# Minibinder design against an Endozoicomonas HicB antitoxin

The target is a type II toxin-antitoxin system HicB family antitoxin from Endozoicomonas.

Target sequence: MGNIYQDVQKALEEALEFSKGTDTRAIVHNKQRNPKVPTEDYGKQAEATGATIMLFKVGIETPRDSETAYGIIIPALCNDLYTTVSAADTFDEIVPMAREVAQLMMEEMTASGDFDLTTIIRANQQDYRNNPEYADFDQWIEVEIEF

Starting binder: MKSAEAYRRDGLIYLILRDDEGRVLAMVFSRGRISSLERAIRVRLPLNMSPEEAVELAREAIAELER

All structures and effects on binding here are a prediction model's plausible estimates, not measurements.

## The third strand and its surroundings

The first variant makes Met27Phe and Val28Arg in the binder's third strand and Ser36Glu in its first helix. Predicted binding is weaker than for the starting design, which remains the baseline. Val28 hydrogen-bonds through its backbone to target Ser86 and Ala87 and rests against Glu100 and Val101. A long, charged arginine may fit poorly there, but the variant cannot be reliably placed on the target, and any of the substitutions could be responsible.

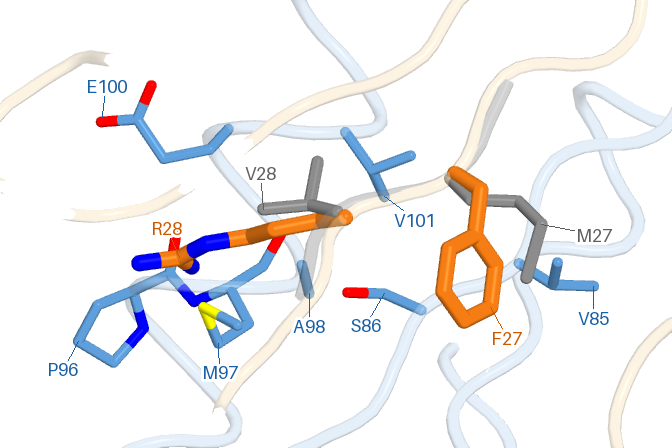
Val28Arg and Met27Phe overlaid on the baseline pose near target Val85, Glu100 and Val101, with old side chains gray, new ones orange and target residues blue. Here and below, any dashes link polar atoms that lie close in one sampled model; the description keeps to bonds found in a majority of the models.

With Glu5Arg in the first strand, Val24Tyr in the third and Glu56Trp in the second helix, predicted binding is far weaker. Val24 pairs its backbone with target Leu81 and Thr83, as in a shared sheet, and touches Tyr82. Tyrosine might crowd this junction, though no dependable complex emerges to show it.

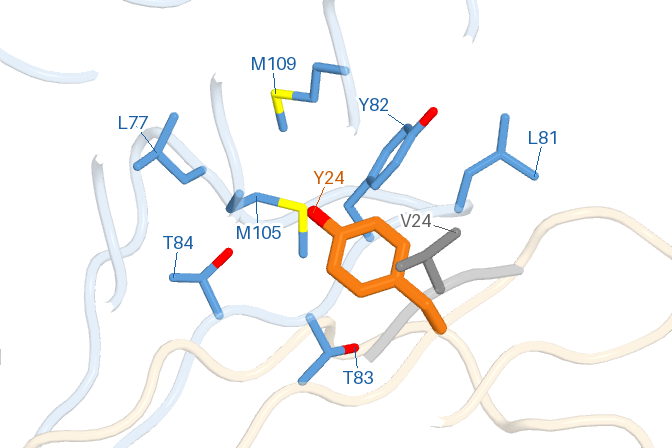
Val24Tyr overlaid on the baseline pose, beside target Leu81, Tyr82 and Thr83.

Combining Glu5Tyr, Arg23Tyr, Val24Trp and Glu56Gln makes predicted binding much weaker, with no clear docking. Removing Glu5 should ease repulsion from target Glu108, but the variant also replaces the loop arginine lying against target Leu81 and again enlarges position 24. That bulk is a recurring suspect, never tested alone.

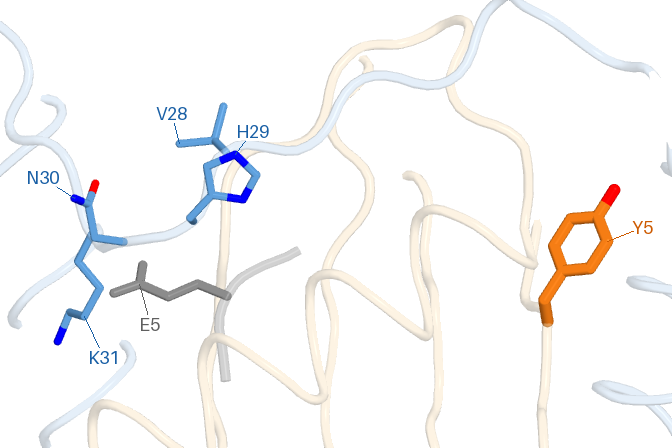
Glu5Tyr overlaid on the baseline pose, near target His29, Asn30 and Lys31.

Phe29Tyr in the third strand, Arg33Glu in the following loop and Ala40Val in the first helix give far weaker predicted binding. Arg33 only grazes target Glu67 and Asp89, but a glutamate could be repelled by both. The variant's position is uncertain, so the other two substitutions cannot be ruled out.

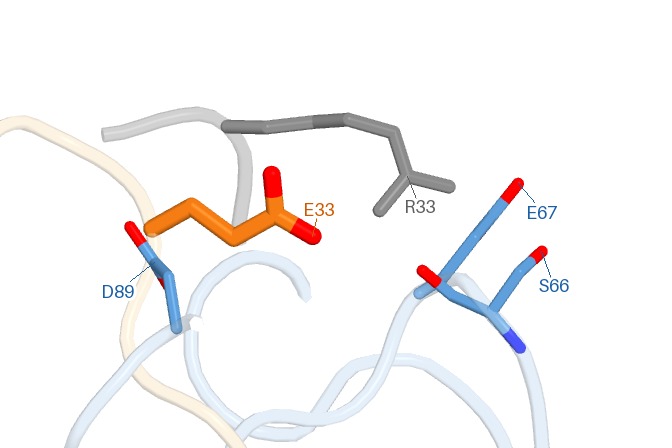
Arg33Glu overlaid on the baseline pose, near target Ser66, Glu67 and Asp89.

For Leu15Asp, Arg23Gln and Val28Ile, predicted binding is much weaker. Leu15 hardly reaches the target, so aspartate, a poor strand former, may act by destabilizing the binder's second strand. Isoleucine also adds bulk where Val28 meets target Val101. There is no trustworthy complex to separate these possibilities.

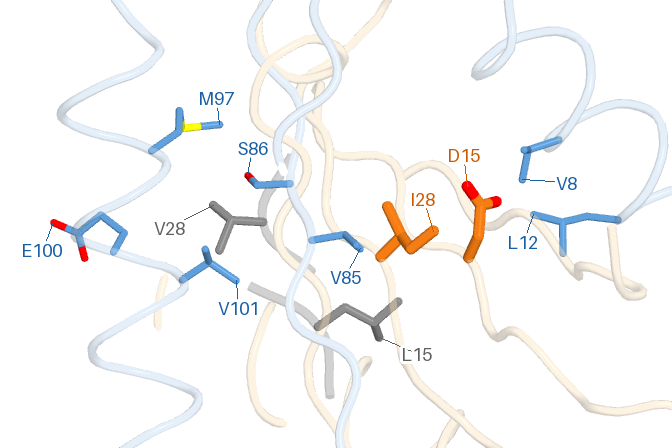
Val28Ile and Leu15Asp overlaid on the baseline pose, with target Ser86, Glu100 and Val101.

Glu5Val, Leu25Tyr and Arg39His together weaken predicted binding. In the baseline, Leu25 lies against target Thr83, and Arg39 in the first helix forms a salt bridge with target Glu61. Histidine is shorter and mostly neutral, so it probably loses that bridge, although the new arrangement is unresolved.

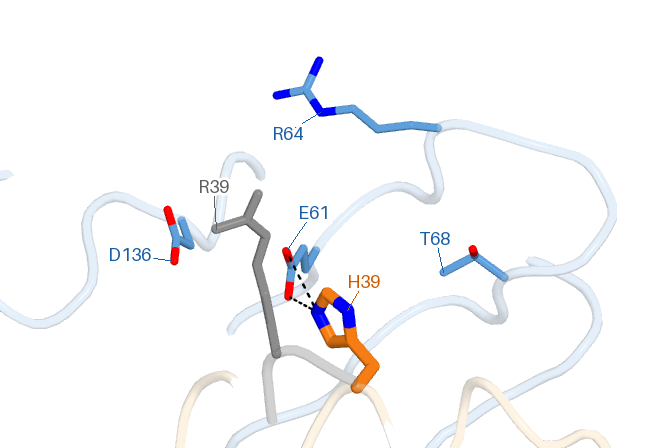
Arg39His with target Glu61, Arg64, Thr68 and Asp136.

A variant carrying Arg18Glu, Pro46Tyr and Leu57Asp is predicted to bind far more weakly and finds no convincing placement. Arg18, in the second strand, pairs with target Glu108, so reversing its charge likely turns attraction into repulsion. Replacing the loop proline beside target Thr83, or a leucine in the second helix, may add to the cost.

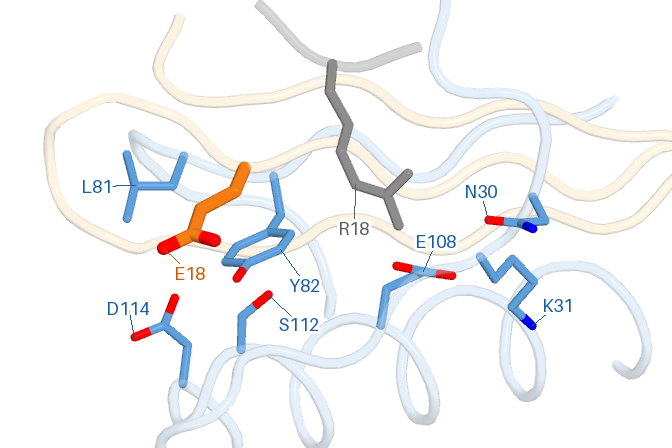
Arg18Glu overlaid on the baseline pose, near target Tyr82, Glu108 and Asp114.

## The loops, first helix and adjoining strand

Ser30Lys alone leaves predicted binding about the same and is not kept. This loop serine hydrogen-bonds to target Asp89. In a shifted pose, the longer lysine instead forms a salt bridge with target Glu93 and lies against Met97, apparently an even trade.

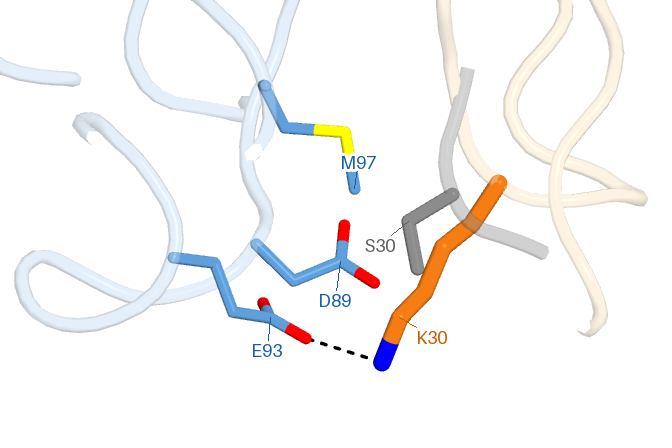
Ser30Lys with target Asp89, Glu93 and Met97, the old binder overlaid on the new pose.

With Ala40Leu, Pro46Thr and Arg67Gln, predicted binding is stronger, and this variant becomes the baseline. Ala40 touches target Val85, whereas leucine reaches Ala87, plausibly covering more nonpolar surface. Thr46 hydrogen-bonds to target Thr83, which proline only touches. The binder shifts, and its Ser36 gains a hydrogen bond to the backbone of target Ala69. Terminal position 67 makes no lasting contact, so the other two substitutions are likelier contributors.

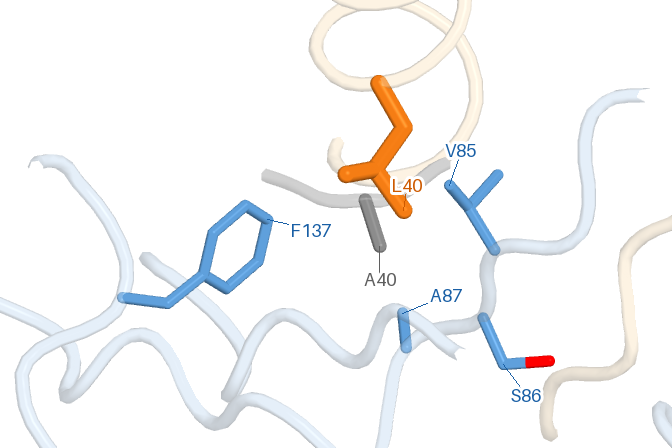
Ala40Leu with target Val85, Ser86, Ala87 and Phe137.

Adding Glu5Ile, Arg23Tyr and Arg31Lys makes predicted binding far weaker and the docking uncertain. Of the three original residues, only Arg23 steadily engages the target, touching Leu81 and hydrogen-bonding to the Asp80 backbone. Its replacement is a reasonable suspect.

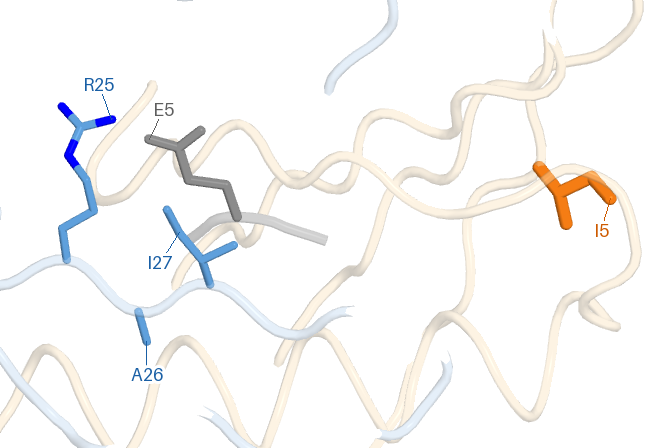
Glu5Ile overlaid on the baseline pose, near target Arg25, Ala26 and Ile27.

Leu25Met, alone in the third strand, makes predicted binding far stronger and joins the baseline. Both side chains lie against target Thr83, so that contact does not explain the gain. Flexible, unbranched methionine may let the surfaces settle together better. As the pose shifts, binder Leu40 gains contact with target Val85, and binder Arg44 with Glu61 and Asp136, while Arg23 and Ser36 lose their hydrogen bonds to the target backbone.

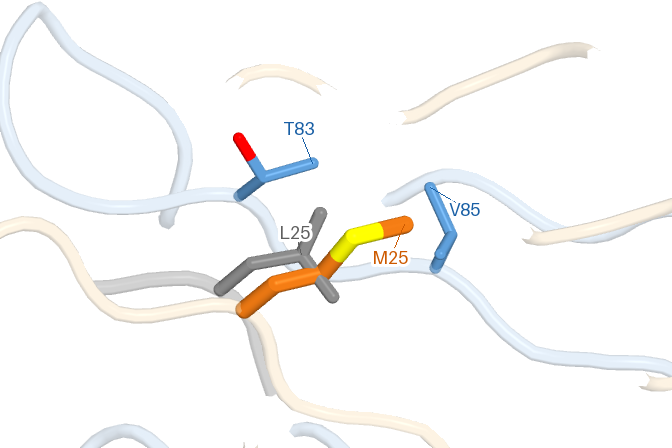
Leu25Met with target Thr83 and Val85.

Ser30Lys, Ser36Glu and Pro51Val yield stronger predicted binding, and all are carried forward. Lys30 replaces serine's hydrogen bond with salt bridges to target Asp89 and Glu93, and touches Met97. In the adjusted pose, binder Glu36 and Arg39 hydrogen-bond to the target's Ala69 backbone and Ala26 meets target Met105, though Arg44 loses its bridge to Glu61. Val51 has no steady contact. Since Ser30Lys alone is neutral on the starting design, the gain may depend on its companions or on the newer baseline.

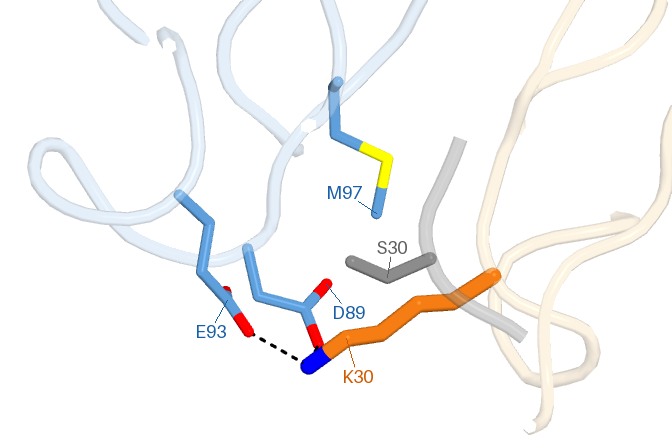
Ser30Lys with target Asp89, Glu93 and Met97.

## The polar flanks

With Leu12Asn, Gly22Leu, Arg44Ser and Glu60Asn, predicted binding is much weaker. Baseline Arg44 extends from a loop to hydrogen-bond with target Asn79, Tyr82 and Thr83 and pair with Glu133, a span serine is unlikely to cover. Asparagine also makes position 12 polar where leucine meets target Met97. Either could matter, as the variant has no reliable pose.

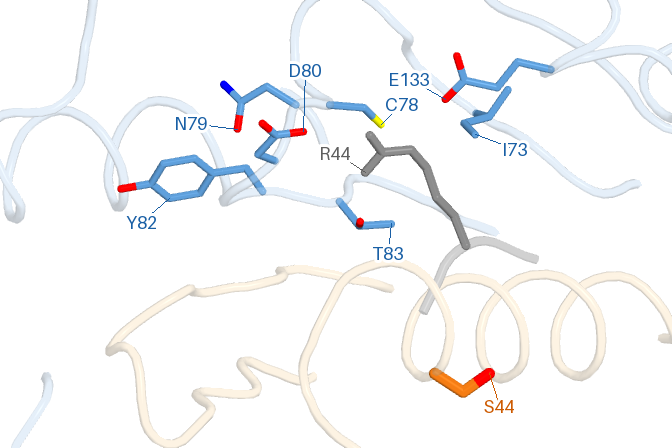
Arg44Ser overlaid on the baseline pose, among target Asn79, Tyr82, Thr83 and Glu133.

Tyr7Ala, Leu15Glu and Glu36Tyr leave predicted binding far weaker, without a well-defined complex. Tyrosine may not reproduce Glu36's hydrogen bond to target Ala69. Tyr7 and Leu15 only brush the target, but an acid at position 15 could again disturb the binder's fold.

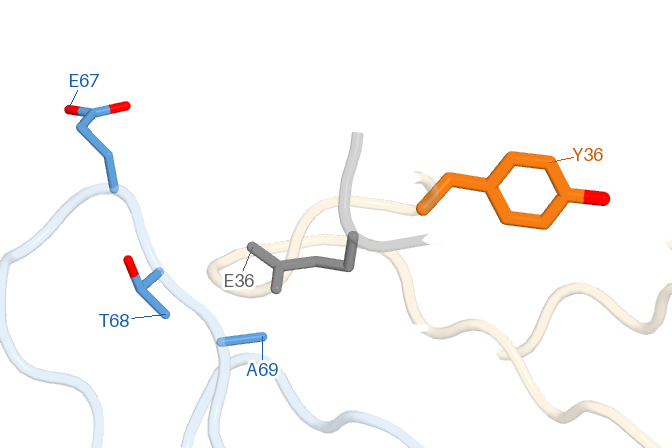
Glu36Tyr overlaid on the baseline pose, beside target Glu67, Thr68 and Ala69.

The single substitution Arg33Tyr gives far weaker predicted binding. In this baseline, Arg33 forms a salt bridge with target Asp89, hydrogen-bonds to the Glu67 backbone and touches Ala69. Tyrosine holds none of these contacts, and binder Lys30 also loses Asp89. This acidic patch appears to prefer a long, positive side chain.

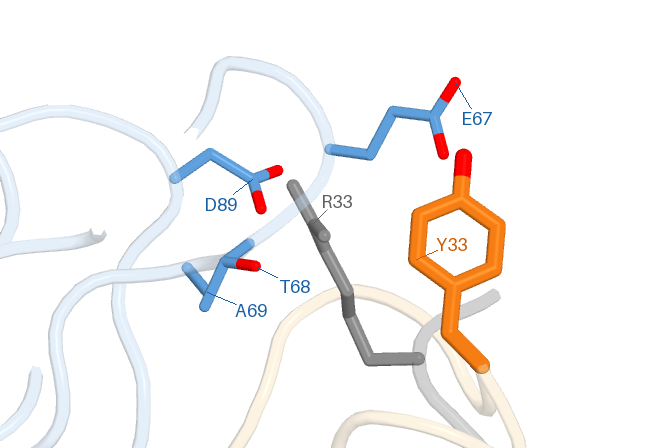
Arg33Tyr with target Glu67, Ala69 and Asp89.

For Tyr7Arg, Leu17Ile and Phe29Val in the strands, plus Leu37Ile in the first helix, predicted binding is stronger, and the variant becomes the baseline. None of these residues does more than graze the target. Beta-branched isoleucine and valine favor strands, so the benefit may come through the fold. The binder shifts, bringing Ile16 against target Glu108 and Glu36 against Ala87, but also near the like-charged Asp89. Val28 loses its backbone bond to target Ala87, and Lys30 its bridge to Asp89. These mixed changes do not clearly explain the gain.

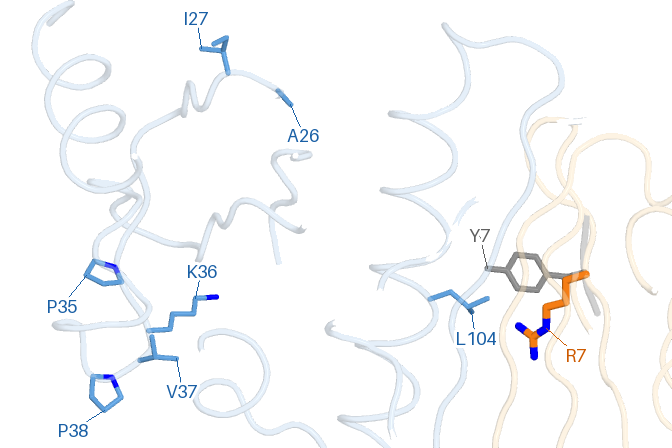
Tyr7Arg with target Ile27, Lys36, Val37 and Leu104.

Arg23Leu, Arg39Thr and Arg44Lys make predicted binding much weaker, and no credible placement results. Threonine cannot supply Arg39's salt bridge to target Glu61. Lysine keeps Arg44's charge but lacks its branched hydrogen-bonding group, which may be needed around target Asn79, Tyr82 and Thr83. The individual costs remain unknown.

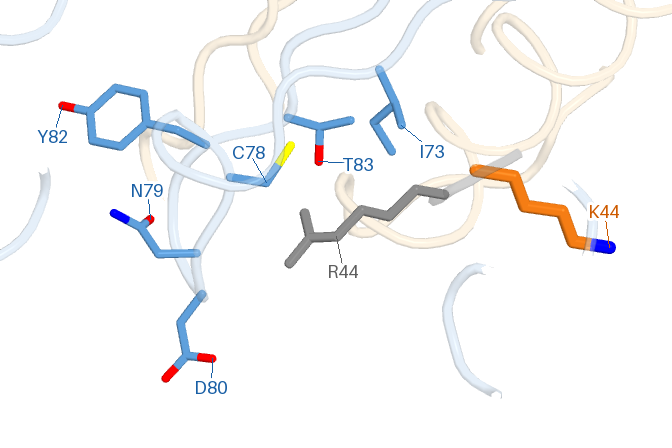
Arg44Lys overlaid on the baseline pose, among target Cys78, Asn79, Tyr82 and Thr83.

## The whole interface

The best design carries Tyr7Arg, Leu17Ile, Leu25Met, Phe29Val, Ser30Lys, Ser36Glu, Leu37Ile, Ala40Leu, Pro46Thr, Pro51Val and Arg67Gln. Its predicted binding is far stronger than the starting design's, and its interface is modelled with confidence.

Final binder: MKSAEARRRDGLIYLIIRDDEGRVMAMVVKRGRISEIERLIRVRLTLNMSVEEAVELAREAIAELEQ

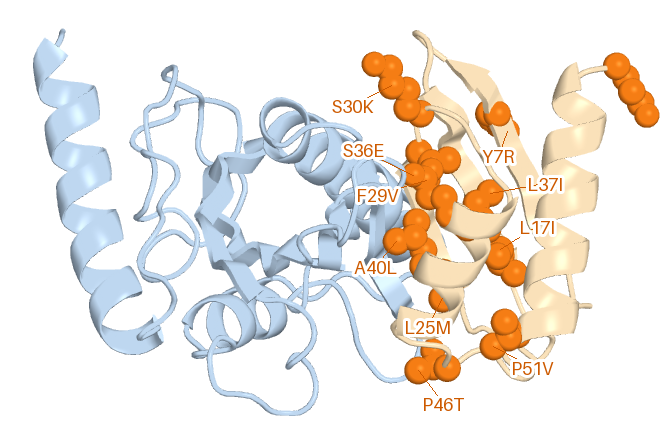
The final complex, with the target pale blue, the binder pale orange and side chains that differ from the start as orange spheres.

The predictions favor a binder whose third strand pairs with the target's Leu81 to Ser86 stretch, using compact Val24, Ala26 and Val28. Methionine at 25 gives the clearest individual gain. Around this strand, binder Leu12, Tyr14 and Ile16 cover the target helix at Met97 and Leu104, while Leu40 covers target Val85 to Ala87.

At the edges, they favor positive side chains facing target acids: Arg18 at Glu108, Arg39 at Glu61 and a basic loop at positions 30 to 33 near Asp89 and Glu93. Arg33 matters when tested alone, although Arg31 supplies the Asp89 bridge in the final model. Binder Arg44 and Thr46 add hydrogen bonds around target Thr83.

The predictions disfavor tyrosine at 33. Less certainly, because these substitutions come only in groups, they argue against aromatics at 24, larger residues at 28, acids at 15, and replacing the arginines at 18, 23, 39 or 44.